Reading a minibinder interface through its substitutions

The target is an insulin-like domain-containing protein from Ignisphaera aggregans, and the sequence used here may be just one domain of it.

Target sequence: MNKLTRFLNTLKLFGFVILDSKNIDIVDMLKNSGLLQLFHIRRLNGYTILGIDSEACEKECDLNCRDGNGKRIRKCYGECIDRCVMDELNIIIRSISRMFQ

The site is mostly helical, mixing nonpolar residues such as L38, I91 and M99 with polar or charged ones such as Q37, E55, K59, E88 and R94. Facing it is a 63-residue minibinder that engages through two helices.

Starting binder sequence: SPIEELIGLLERKAEFHRREARLNRKQAKESSDEELKRILLEAAKENESKERLHRKAVKKLRA

Predicted complex (target, then binder):
């Protein structure tokens, strides 16, 4: 199984991928194809953690999950985030598969 | 097609960042707190840069 297939499978299963310094070529591929901005990147102790950038989902869900007093409805927000991020994740995985496999 | 879905996602992200930048600049203009104004203008610049990156990716995919 090649690195890209492993990356996509891990991303699909967990919603994020942890890369060590040996896997920087995936980051470079995403950067060169203009897709890296779809990810949130954290660096921790020599590891790179790539997750789906959820900023737009967070803002949309925060706006849409308010009660009549303007207070966030926790269950609505959590379910909204899960749907929004999963929809984006599926688009990204299918698209990268088509482009590079 | 997956590529058209990706273009749509990138365009939605670009529009999101465009709206955030406009909101940041509006809030900065209305603020009397110089530190908050500076923070908001920096956020606006970051959002404008992100909008450009997403639109550039769309152009690349359509080429």

All structures and outcomes here are computed rather than measured, so read every effect on binding as a prediction. Each design is compared with the reference, the best binder so far, which begins as the starting sequence. Substitutions always refer to the binder.

Q: What happens when I3T and K13L in the first helix join A57E in the second?

A: The modelled interaction gets much weaker, and no reliable bound arrangement emerges. In the reference, I3 rests on target M99 and A57 on target G34, while K13 touches the target's L38, hydrogen-bonds to its D53 backbone and forms a salt bridge with its E88. Leucine cannot make those polar links, but the blame could lie with any of these substitutions.

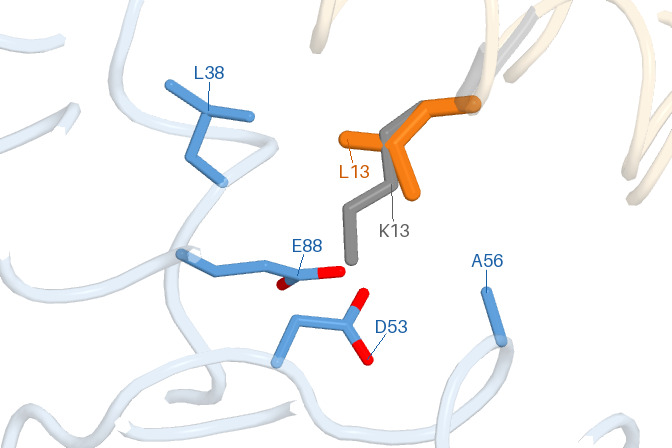
K13L is overlaid on the reference pose near target L38, D53 and E88, with the old side chain gray, the new one orange and target residues blue. In every panel, a dashed line is a polar contact in that particular model; the text goes by what most predictions agree on, which may be fewer bonds.

Q: How does E5A, early in the first helix, fare?

A: It brings a large predicted loss. Binder E5 lies against target I91 and forms a salt bridge with target R94, and with alanine the binder has no dependable placement. Losing the charge pair may be more than this particular reference can tolerate.

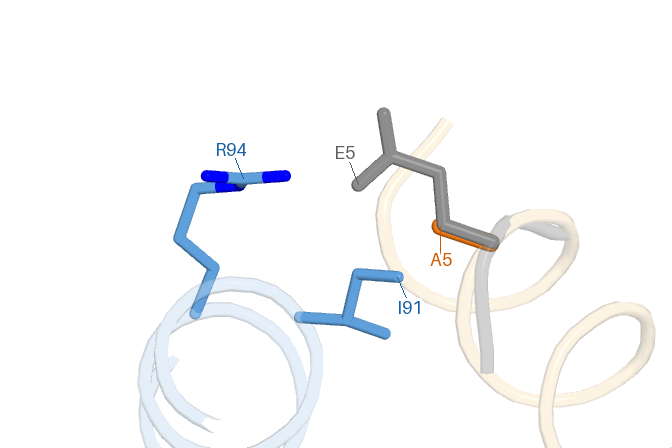
E5A is overlaid on the reference pose beside target I91 and R94.

Q: What does S49E do in the second helix?

A: The modelled interaction is essentially unchanged. Neither serine nor glutamate keeps a steady contact with the target, which probably explains why the added charge matters so little. The reference keeps S49.

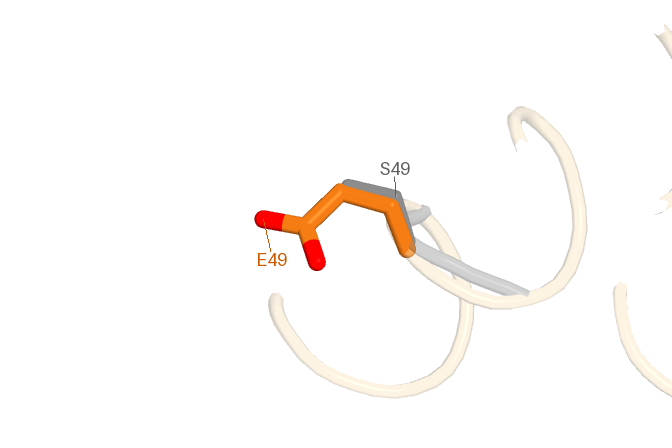
S49E is shown with no target residue close enough to draw.

Q: What about L6W in the first helix?

A: The modelled interaction weakens sharply. Binder L6 sits against target L35 and S95, whereas the tryptophan design finds no convincing way to dock. A plausible reading is that the space suits leucine's shape and cannot take a broad, rigid ring.

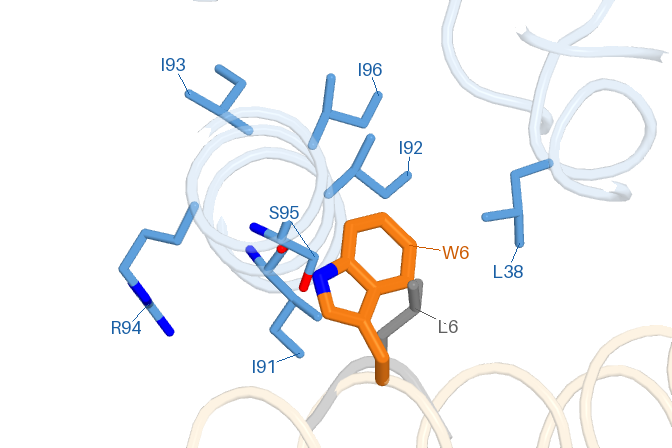
L6W is overlaid on the reference pose among target residues including L38, I91, I92 and S95.

Q: One turn along, what is the effect of L9V?

A: A large loss is predicted. Binder L9 nestles among the target's L38, E88, I91 and I92, and with valine the placement becomes uncertain. Valine is also nonpolar, but it is shorter and branches next to the backbone, so it may not fill the same space.

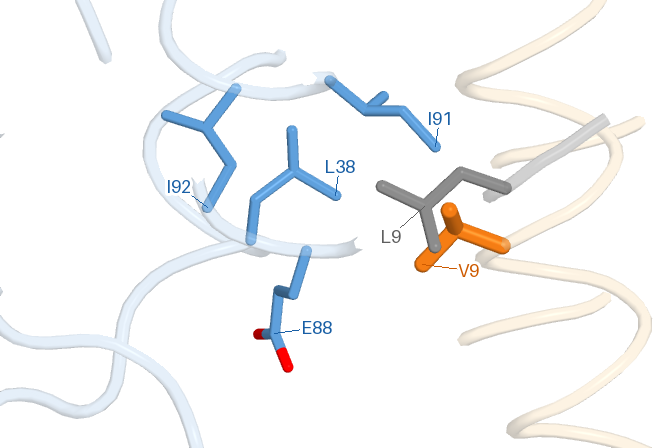
L9V is shown with target L38, E88, I91 and I92.

Q: And L9Y at the same position?

A: The modelled interaction is again far weaker, with no trustworthy bound structure. Tyrosine brings a ring and a hydroxyl to the patch that leucine occupies. Since smaller and larger side chains both lose, the fit here appears to depend on shape.

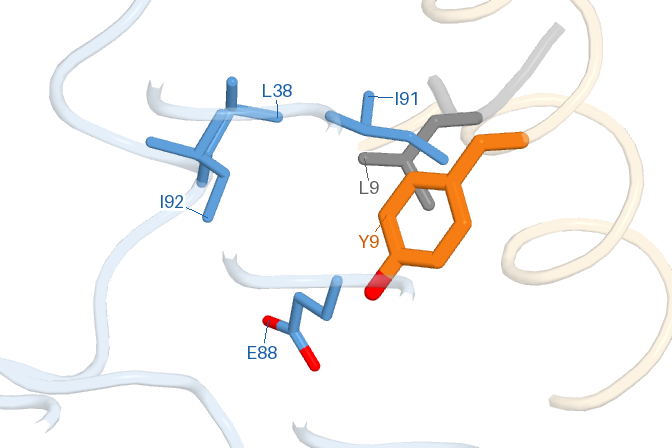
L9Y is shown with target L38, E88, I91 and I92.

Q: How does L61E, near the end of the second helix, compare?

A: It gives a predicted loss. Leucine leans on target M99, while glutamate only grazes target S33 and M99. Binder L53 gains contact with target Q37, but binder P2 loses its links to target R94 and S95, and binder I3 leaves M99. A charge beside that methionine probably unsettles the nonpolar cluster where the binder's ends meet.

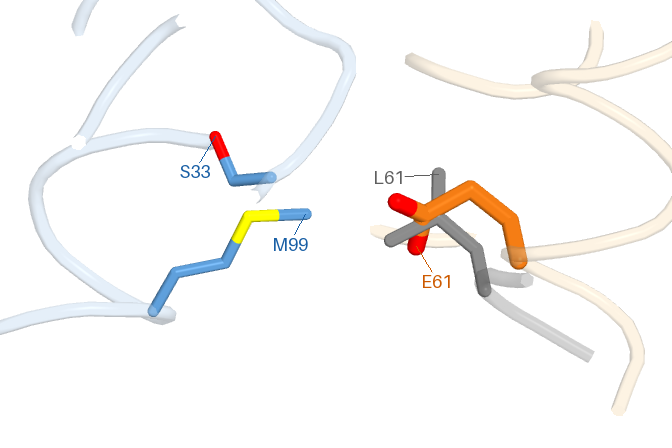
L61E is shown beside target S33 and M99.

Q: Back in the first helix, what does E5M do?

A: The modelled interaction gets weaker. Methionine preserves the contact with target I91 but cannot form the salt bridge to target R94. The loss is milder than with alanine, perhaps because the longer side chain partly compensates on this reference.

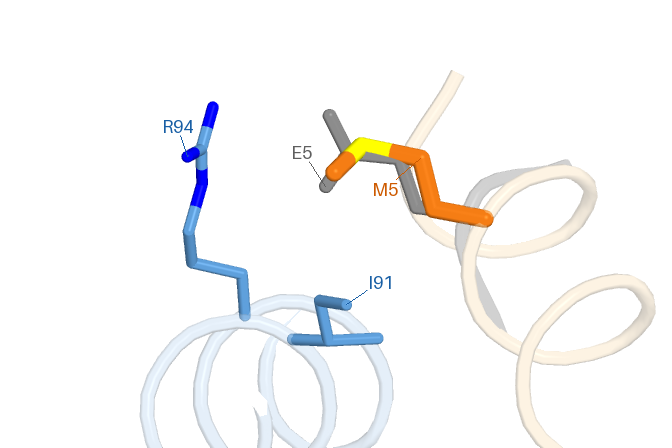
E5M is shown beside target I91 and R94.

Q: What follows from the first-helix charge reversal R12E?

A: The predicted loss is large, and the binder no longer docks reliably. R12 only brushes target I91, so its contacts do not explain the result. Repulsion from acidic target residues is possible, but that is a guess.

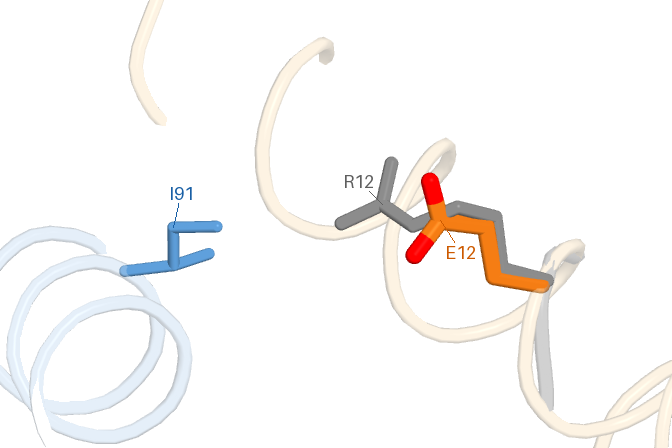
R12E is overlaid on the reference pose near target I91.

Q: Next door, how does K13Q fare?

A: The modelled interaction gets much weaker, leaving the complex poorly defined. Glutamine can donate hydrogen bonds, but it is shorter than lysine and uncharged. The lysine's reach to the target's D53 backbone and its salt bridge with target E88 probably both matter, which also fits the design containing K13L.

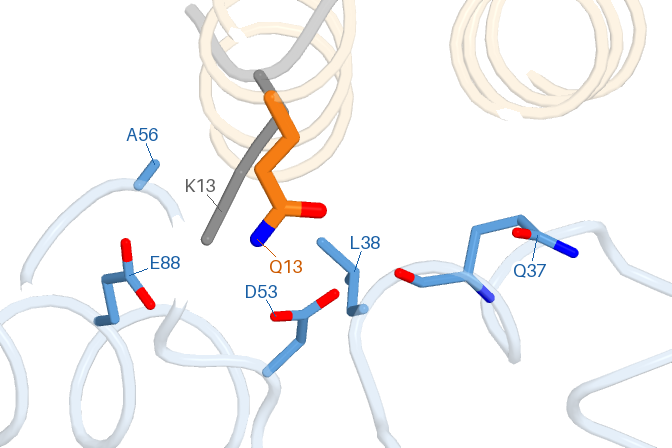
K13Q is shown with target residues including L38, D53 and E88.

Q: What does H54N do in the second helix?

A: It produces a large predicted gain. Histidine simply rests against target Q37, while asparagine keeps that contact and adds a hydrogen bond. Two amides can pair well, and this is the likely source of the gain.

The surroundings shift too. Binder L53 trades its backbone hydrogen bond with target Q37 for a packing contact, binder L9 loses touch with target L38, and binder E20 comes near the like-charged target E55. This design becomes the reference.

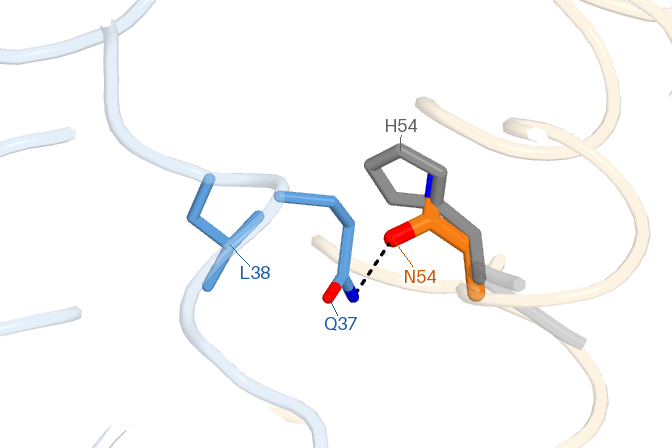
H54N is shown beside target Q37 and L38.

Q: With N54 in place, what does E5A do?

A: The modelled interaction stays about level. Alanine still touches target I91, though the salt bridge to target R94 disappears, as does the backbone hydrogen bond between binder P2 and target S95. The same substitution is very costly in the starting design, so N54 seems to make the charge pair dispensable. The reference keeps E5 for now.

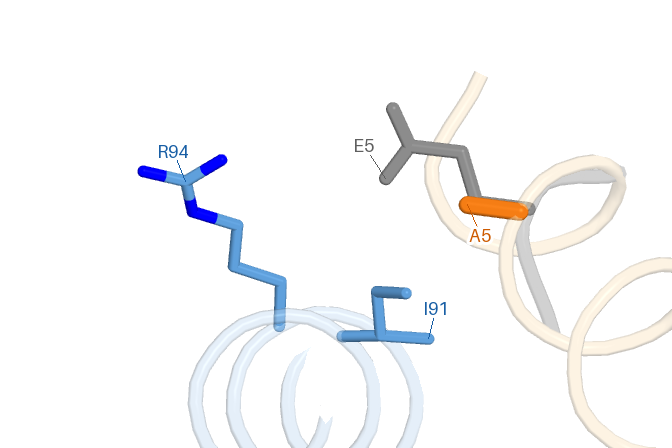
E5A is shown beside target I91 and R94.

Q: How do E5D, F16Q and L23F act together in the first helix?

A: They give a large predicted loss. D5 touches target I91 without bridging to R94. Q16 keeps phenylalanine's contacts with target A56 and K59 but loses E55, and F23 gives up leucine's faint touch on target K59.

Binder E20 gains packing against target K59, but binder K13 loses its hydrogen bond to target D53 and binder N54 no longer nestles against target Q37. Removing the aromatic face at position 16 is a reasonable suspect, though this design cannot separate the causes.

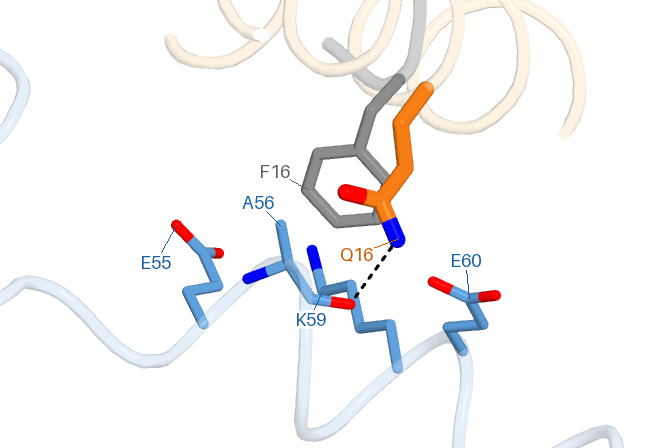
F16Q is shown with target E55, A56, K59 and E60.

Q: What happens with N54L in the second helix?

A: The modelled interaction becomes far weaker. Leucine still lies against target Q37, and binder L9 regains target L38, but the hydrogen bond to Q37 is gone. Histidine lacks that bond too, which supports the idea that asparagine's polar pairing matters more than contact alone.

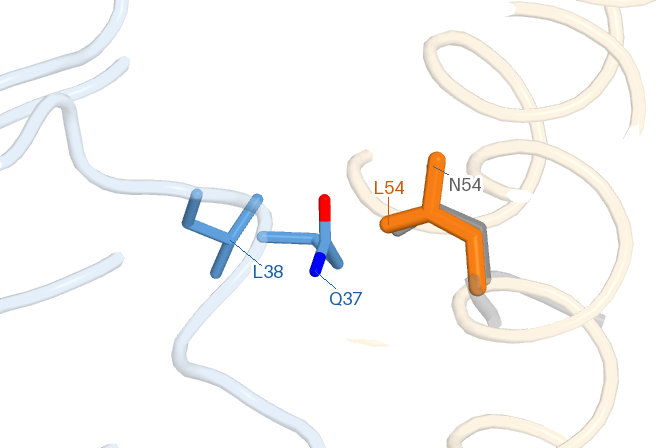
N54L is shown beside target Q37 and L38.

Q: What comes of combining E5A with K56D and K60R in the second helix?

A: The result is a predicted gain. A5 touches target I91 without the salt bridge, position 56 has no steady target contact before or after, and R60 hydrogen-bonds to the target's N32 backbone just as lysine does. Binder P2 loses its hydrogen bond to target S95, and binder A57 leaves target G34.

These contacts do not explain the gain. E5A alone is neutral on this reference, which points toward the other substitutions or the combination, without singling one out. This design becomes the reference.

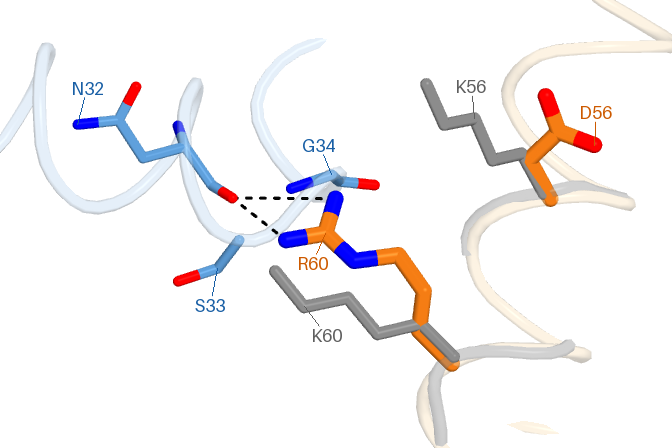
K60R and K56D are shown with target N32, S33 and G34.

Q: What is the effect of L6I in the first helix?

A: A large predicted loss follows. Isoleucine keeps leucine's contact with target S95 and adds target L38, while binder P2 shifts from target R94 to R98. Branching next to the backbone may nudge the helix out of position. As with tryptophan, nonpolar character alone seems insufficient, and the reference keeps L6.

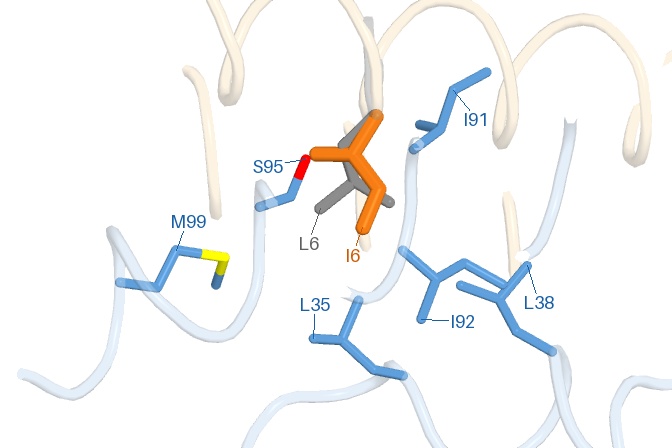
L6I is shown among target residues including L35, L38, I92 and S95.

The best design overall carries E5A, H54N, K56D and K60R. Its modelled interaction is much stronger than that of the start, and its interface is predicted with confidence.

Final binder sequence: SPIEALIGLLERKAEFHRREARLNRKQAKESSDEELKRILLEAAKENESKERLNRDAVKRLRA

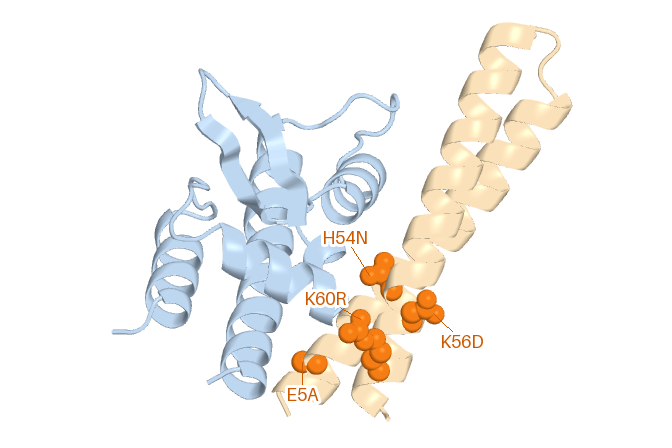
The final complex shows the target in pale blue and the binder in pale orange, with side chains that differ from the start as orange spheres.

For this target, the predictions favor leucine at binder position 6, against target S95, and at position 9, against target E88, I91 and I92. They favor lysine at binder position 13 to reach the target's E88 and D53 backbone, asparagine at 54 to hydrogen-bond with target Q37, and a nonpolar side chain at 61 against target M99.

With less direct evidence, they support keeping binder F16 against target E55, A56 and K59, and R60 at the target's N32 backbone. Binder E20 and K50 keep their salt bridges to target K59 and E55 respectively, but go untested. Binder position 49 tolerates glutamate, and position 5 tolerates alanine once N54 is present.

The predictions argue against bulky rings or branching next to the backbone at binder positions 6 and 9, removing the charge at 13, replacing N54 with leucine, and placing glutamate at 12 or 61.